Designing a minibinder against sarcosine oxidase subunit gamma

The target is sarcosine oxidase subunit gamma from Rhodobacterales, or possibly one domain of it: MSNAISALEGRAVAGDVTVTDMGLQGMISLRGDLSDKALTKVCKTVTGADAPKPLQMAVAGPNGFGWMSPDEALLLVPYDAVRDGLTSINNVLSGQHFLASNVSDARAHIVVSGAYADEVIAKVAPVDMHPDSFAIGDFRRSHLGQVAAAFWKSDANTFHVICFRSVAGYVFDLLAASAKAGPVGYTS

The starting binder has 65 residues: MEEEKRISIEAKRLIVKEIEKAKQEGDEEKLEIFYELWSEFRRALFEQNKVGILEILKQLRRLLR

The predicted pose of the binder on its target:
């Protein structure tokens, strides 16, 4: 029997804005030179996504290649594909300065979807969530309430949140409370 | 009501602007100040503390003179 259990076990709260735990997600933290062509090429092989511009998450279906900093990327793959992804990265980048780590079990992936999803994030993050300032594909490292989190916009009505597993319950409850409270007008 | 929403929107706008400016300038002291104001603002917002939000906006205006 599998011992892998996501932090929130697929918890969801439905409404005008729905908050959903996506369950088990493969996640690789990759530190290295994000301008290096071998690095971006192997990341594309692993994720299917092209290299992101700064502050963006490049997507390929459910997979992603996110820019965390000039020397750090977050790769999103199927949960059971992480080992093969790490092998590919280690093989291609052998001899370079890099560090690739499986962080899947240390993180949670929560989705906020609905017509006011940007308002939900806006109430709890110190980030300008207006569509003129936060475009589809934009990816930010910030805070949700009192804890560190990263989030990115996948379409007009959908945001993805990555946070530490240890605070996933707090983050989920905060997002659900924000969804229940309704819009204020931050993104109008 | 409508005035309360405008006050809340303006307070957040100022806090976010100053956080981004502090990040760009590498000013850790200002970043700490405005993250603390953000924490107070968010708590007041969720507690529906209208007086608290107005006091935060007044504080922001004083700091930004």
């Amino acid at each position: 029997m599998s011992n892998a259990i996501s932090a929130l076990e697929g918890r969801a709260v439905a409404g005008d804005v729905t908050v959903t735990d996506m369950g088990l997600q493969g996640m690789i933290s990759l530190r290295g030179d994000l301008s290096d062509k071998a690095l971006t090429k192997v990341c594309k092989t692993v994720t299917g996504a092209d290299a992101p511009k700064p502050l963006q998450m490049a997507v390929a279906g459910p997979n992603g290649f996110g820019w965390m900093s000039p020397d750090e990327a977050l790769l999103l793959v199927p949960y059971d594909a992480v080992r093969d992804g790490l092998t590919s990265i280690n093989n291609v980048l052998s001899g370079q300065h890099f560090l690739a780590s499986n962080v899947s079990d240390a993180r949670a992936h929560i989705v906020v979807s609905g017509a006011y999803a940007d308002e939900v994030i806006a109430k709890v993050a110190p980030v300008d969530m207006h569509p003129d300032s936060f475009a589809i594909g934009d990816f930010r490292r910030s805070h949700l309430g009192q804890v560190a989190a990263a989030f990115w916009k996948s379409d007009a009505n959908t945001f993805h949140v990555i946070c530490f597993r240890s605070v996933a319950g707090y983050v989920f409850d905060l997002l659900a409370a924000s969804a229940k409270a309704g819009p204020v007008g931050y993104t109008s | 009501m409508e005035e309360e929403k405008r006050i809340s929107i303006e307070a957040k706008r100022l806090i976010v602007k100053e956080i981004e400016k502090a990040k760009q300038e590498g000013d850790e002291e200002k970043l700490e100040i405005f993250y603390e104001l953000w924490s107070e603002f968010r708590r007041a917002l969720f507690e529906q503390n209208k007086v608290g939000i107005l006091e935060i906006l007044k504080q922001l205006r004083r700091l930004l003179r």

Every structure and binding outcome here comes from prediction, and nothing has been measured.

The first design puts K12R+W38L into the starting binder, our initial template, and the result is a large predicted loss. In the template, K12 on the first helix hydrogen-bonds to the backbone of target A122, A125 and V127, while W38 on the second helix lies across the target stretch from K123 to P126. The variant has no reliable bound pose, and this design alone cannot say which mutation is responsible.

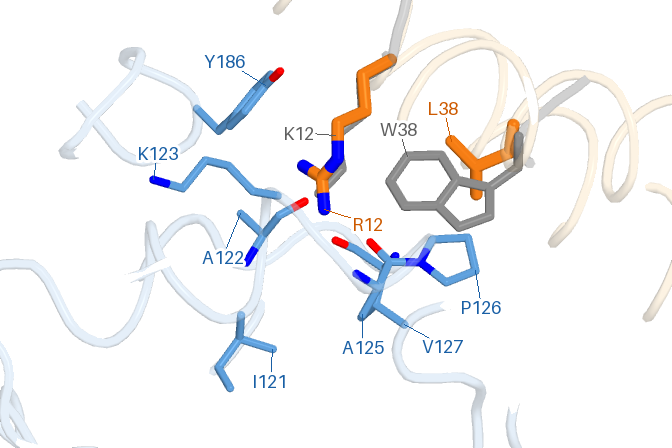
K12R+W38L is overlaid on the template's pose, with old side chains in gray, new ones in orange and target residues, including A122, A125, P126 and V127, in blue. In every panel, a dashed line is a polar contact in that particular model; the discussion ignores those that don't recur across predictions.

L45Y is predicted to impair binding. On the binder's second helix, leucine rests against target K123 and Y186, whereas tyrosine meets target V184 instead. The hydrogen bond from binder S8 to target Y186 also disappears, as does the contact of binder V16 with target D128, suggesting that the bulkier ring shifts the fit.

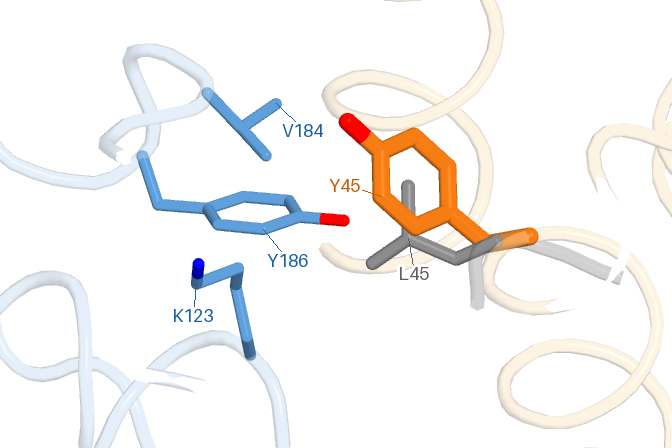
L45Y is shown with target K123, V184 and Y186.

With I9M+R42L, predicted affinity is about the same, and the template stays. Methionine keeps isoleucine's contact with target Y186 but not G185, and leucine covers target V124 and G145 as arginine did. Binder K5 and K23 gain hydrogen bonds to the target backbone, while binder S8 and K12 lose hydrogen bonds, so the changes may cancel.

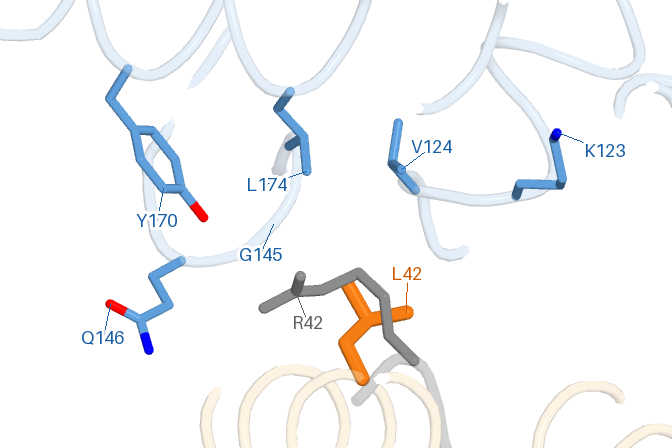
R42L appears beside target V124, G145 and Q146.

I9L+L45F brings a large predicted loss. Binder I9 and L45 both touch target Y186, from different helices, and with the pair replaced the binder cannot be placed with confidence. Both new side chains are still hydrophobic, so shape may matter around this tyrosine.

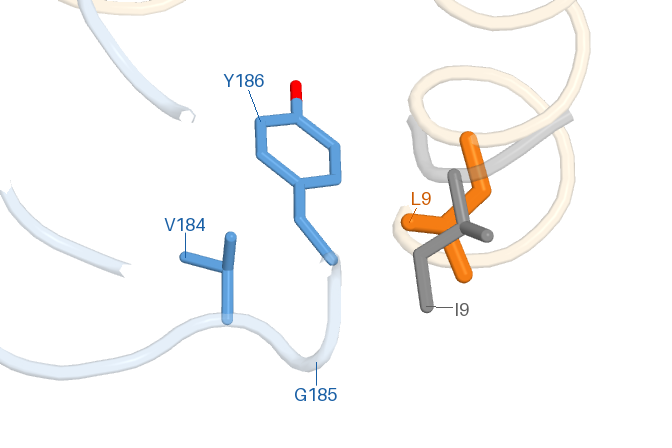
I9L is drawn with target V184, G185 and Y186.

Predicted affinity decreases sharply with K12D+F41Y. Binder F41 only grazes target Y186, but K12 donates hydrogen bonds to the target backbone. Aspartate is short, negatively charged and unable to donate in the same way. That is a plausible reason why no dependable pose emerges, although the new tyrosine may contribute.

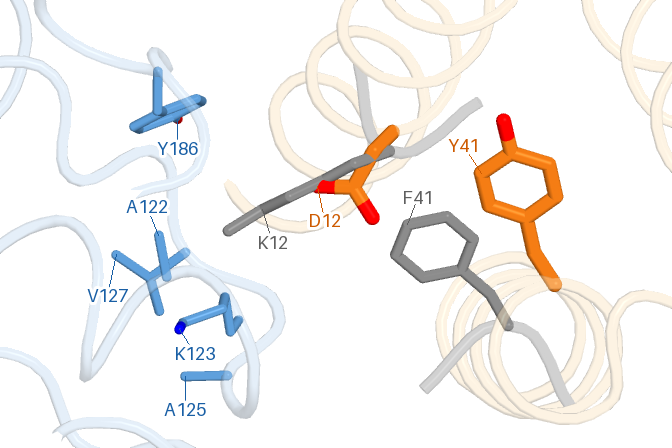
K12D+F41Y is shown among target A122, A125, V127 and Y186.

E20L, on the first helix, is predicted to impair binding severely. The glutamate merely brushes target P126, and leucine finds no lasting partner. Binder V16 also loses touch with target D128, but such small changes do not explain so large an effect.

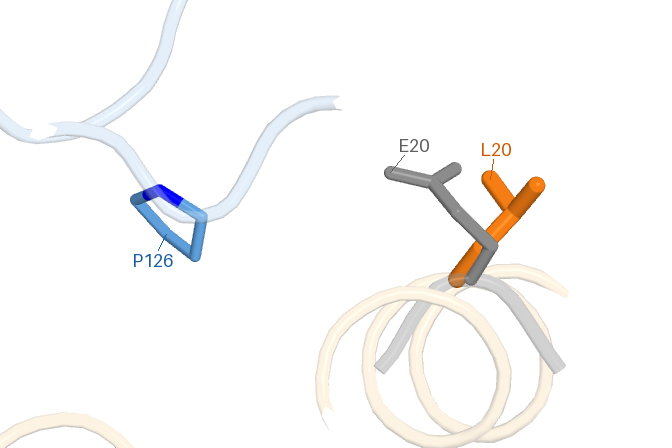
E20L appears with target P126.

R42K also gives a large predicted loss. The binder's arginine lies against target V124 and G145, and the lysine version has no convincing pose. Since both residues are positively charged, charge alone does not seem to be what this position supplies.

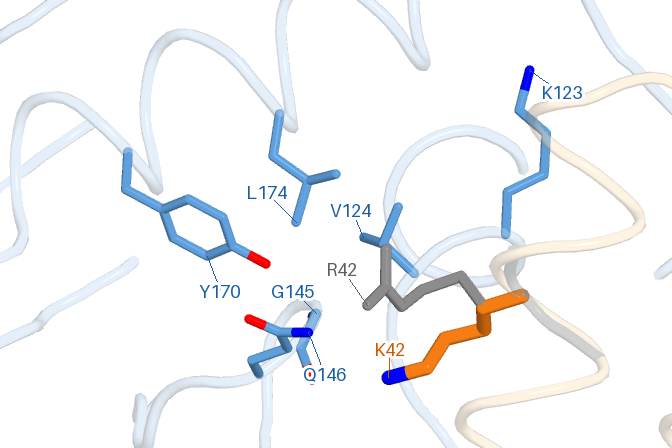
R42K is overlaid on the template's pose near target V124, G145 and Q146.

With F46W, predicted affinity decreases steeply. On the binder's second helix, phenylalanine nestles against target K123, V124 and S178. Tryptophan holds no stable contact there, and neighboring binder L45 lets go of target K123. The double ring is probably too large for this spot.

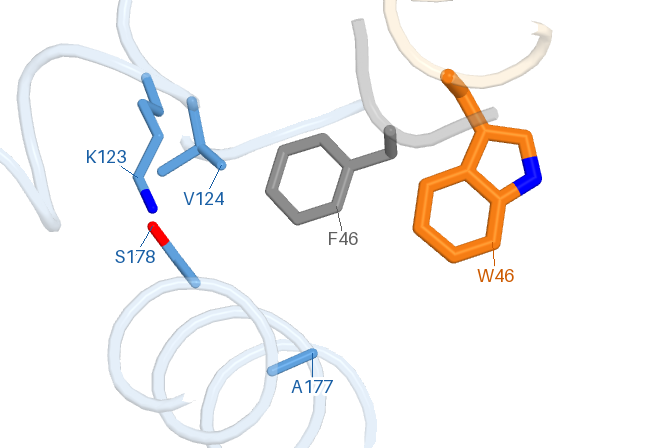
F46W is drawn with target K123, V124, A177 and S178.

V16L+R42M is predicted to impair binding greatly. In the template, binder V16 fits against target P126, V127 and D128, and binder R42 against target V124 and G145. A longer leucine might crowd that target loop, but the variant's placement is uncertain and the two effects cannot be separated.

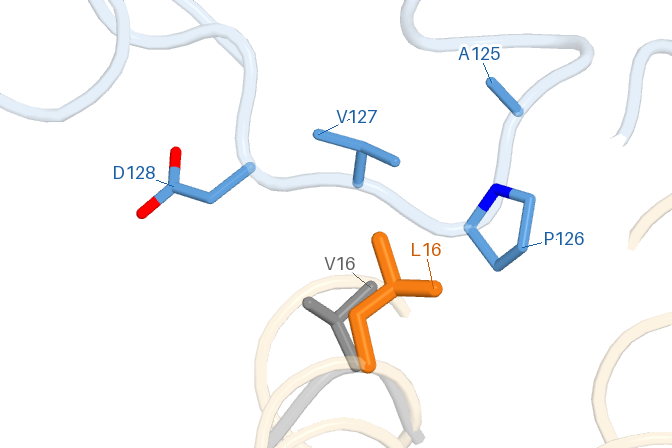
V16L is overlaid on the template's pose beside target P126, V127 and D128.

A large predicted loss follows from F41M+F46K. Binder F41 has little contact to lose, whereas F46K trades a well-seated aromatic ring at target K123, V124 and S178 for a flexible, charged chain. That makes it the likelier cause, though there is no trustworthy pose to check.

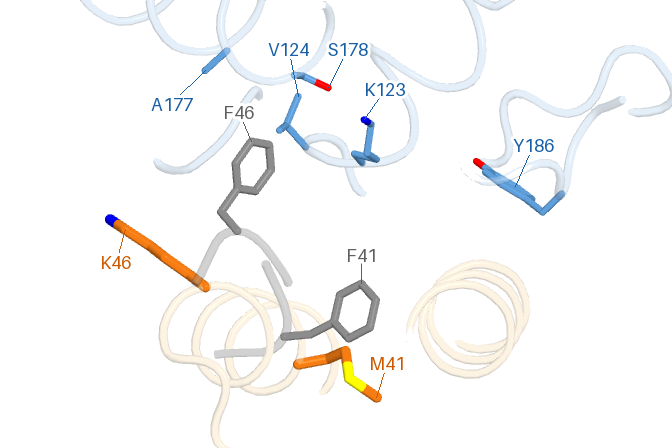
F41M+F46K is shown with target K123, V124, S178 and Y186.

W38F is predicted to improve binding, and this design becomes the template. Phenylalanine keeps tryptophan's contacts with target V124, A125 and P126 and gives up the one with K123. The smaller ring may settle more comfortably on this mostly nonpolar stretch while still covering it.

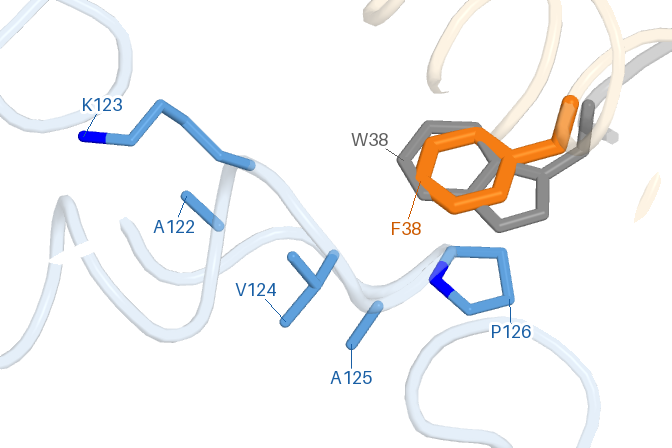
W38F appears with target K123, V124, A125 and P126.

On the new template, K5G+F38T produces a large predicted loss. Binder K5 had touched target V184, and F38 had covered target V124 to P126, but now no clear bound arrangement forms. Threonine probably offers too little surface to replace the ring, and glycine may also loosen the first helix.

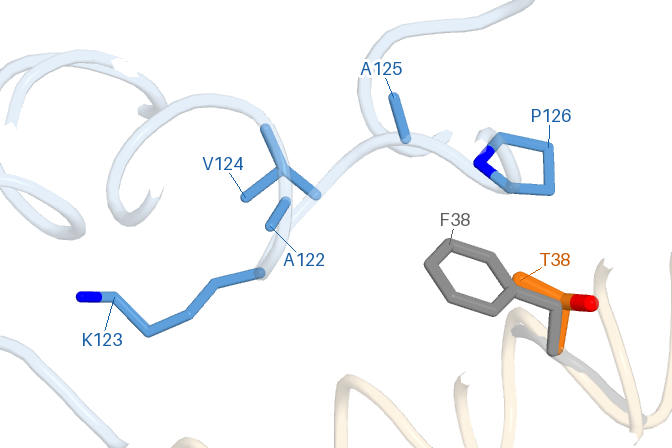
F38T is overlaid on the template's pose near target V124, A125 and P126.

Predicted affinity increases with K12R+S39N, and both mutations join the template. Arginine keeps lysine's hydrogen bonds to the backbone of target A122, A125 and V127 and its contact with Y186, and adds packing against A122. Binder S39 had hydrogen-bonded to target Q146, which asparagine only skims, and binder K5 leaves target V184.

Arginine's broad guanidinium group suits a cluster of backbone carbonyls, which could explain the gain, but neither mutation is tested alone. Its presence here also suggests that the earlier K12R+W38L loss owes more to the leucine, or to that pairing.

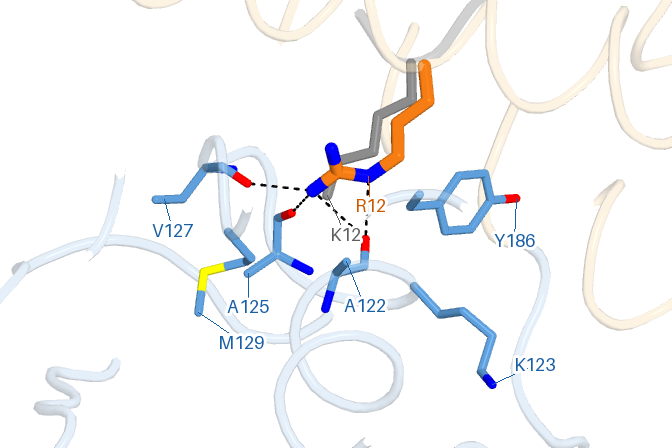
K12R is drawn with target A122, A125, V127 and Y186.

R42M+R43K is predicted to impair binding heavily. Methionine touches target K123 in place of arginine's V124 and G145, and lysine loses the faint contact that binder R43 made with target Q146. Binder F46 also parts from target A177, hinting that the second helix sits differently.

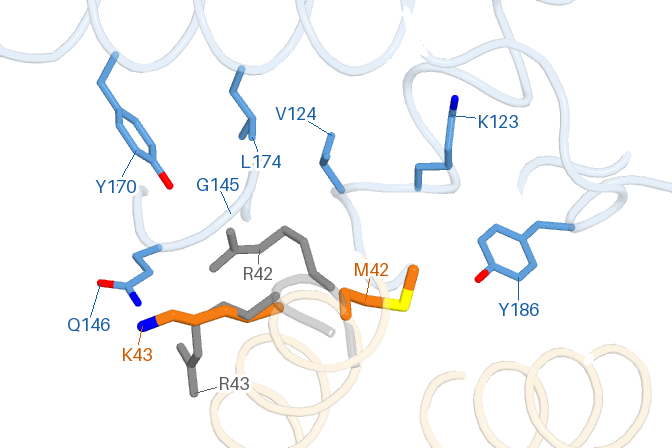
R42M+R43K is shown with target K123, V124, G145 and Q146.

For F46V, the outcome is a predicted loss. The template's phenylalanine reaches target K123, V124, A177 and S178, and valine holds on to none of them. Valine is presumably too short, so together with the tryptophan result this points to a narrow size preference.

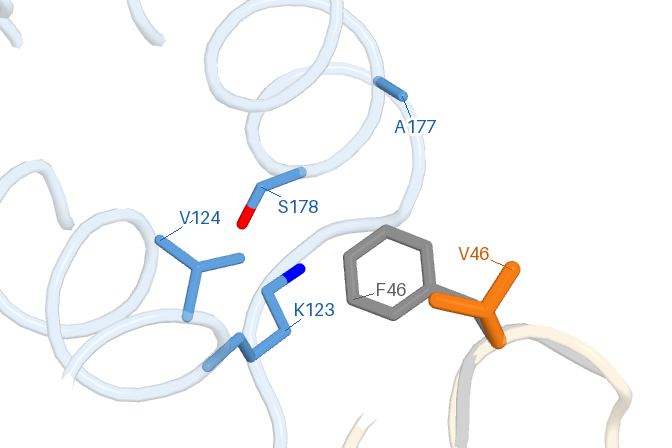
F46V appears beside target K123, V124, A177 and S178.

F41W+R42M leaves predicted affinity essentially unchanged and is not carried forward. Tryptophan retains phenylalanine's contact with target Y186 and adds K123, while methionine this time preserves arginine's contacts with target V124 and G145. Further contacts appear with target V184 and L174, to no net benefit. The effect of methionine at binder position 42 seems to depend on the accompanying mutation.

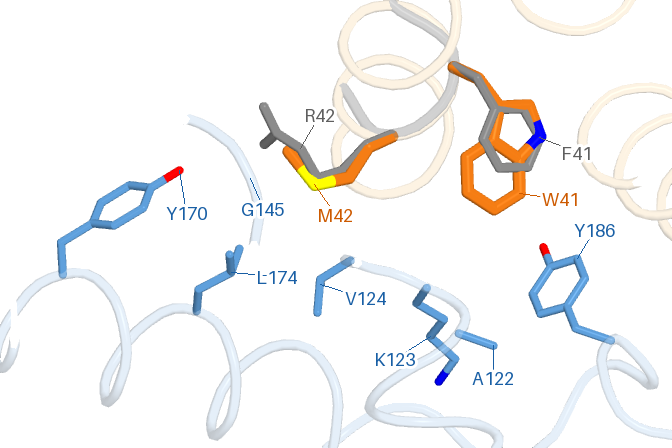
F41W+R42M is drawn with target K123, V124, G145 and Y186.

Y35I makes little difference to predicted binding, so the template keeps its tyrosine. That ring, on the second helix, touches target P126 and H143, while isoleucine reaches only P126. Binder I19 also loses target P126, but new hydrogen bonds from binder N39 and R42 to target Q146 may compensate.

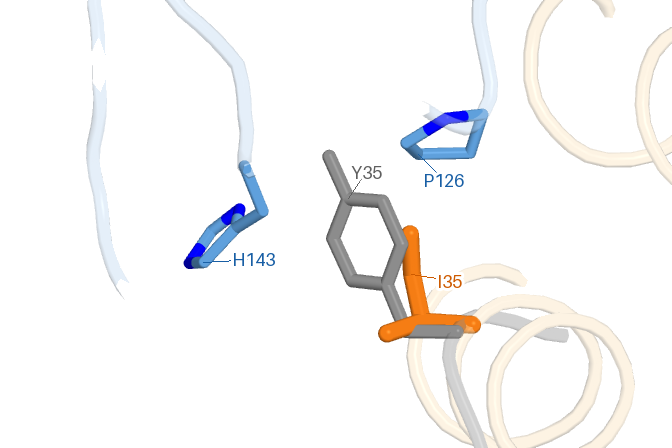
Y35I is shown with target P126 and H143.

The best design overall carries K12R+W38F+S39N, with a predicted gain over the start and a confidently modelled interface: MEEEKRISIEARRLIVKEIEKAKQEGDEEKLEIFYELFNEFRRALFEQNKVGILEILKQLRRLLR

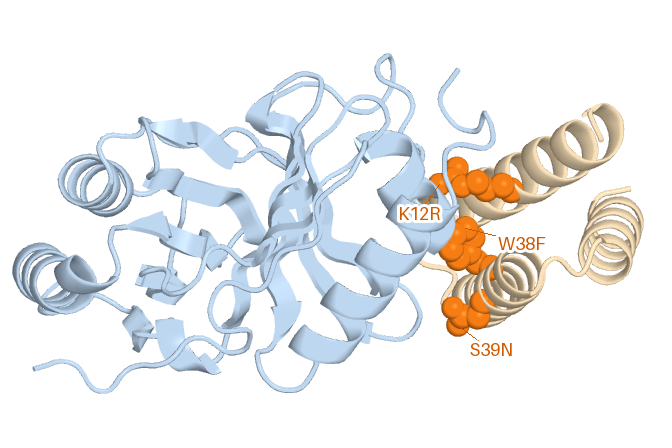
The final complex has the target in pale blue and the binder in pale orange, with the side chains of K12R+W38F+S39N as orange spheres.

For this target, the predictions favor a long, positively charged hydrogen-bond donor at binder position 12, arginine in the best design, facing the backbone of target A122, A125 and V127. Along the same helix, binder S8 hydrogen-bonds to target Y186, while the aliphatic I9, V16 and I19 meet the target loops around Y186 and P126. On the second helix, they favor phenylalanine at 38 over target V124 to P126, leucine at 45 against target K123 and Y186, and phenylalanine at 46 reaching target A177 and S178. Arginine is the safest choice at binder position 42, where leucine and methionine break even only in certain pairings.

The binder changes to avoid are tryptophan or valine at 46, tyrosine at 45, lysine at 42 and leucine at 20. Aspartate at 12, nonaromatic residues at 38, phenylalanine at 45 and lysine at 46 also look unfavorable, although those predictions come only from paired mutations.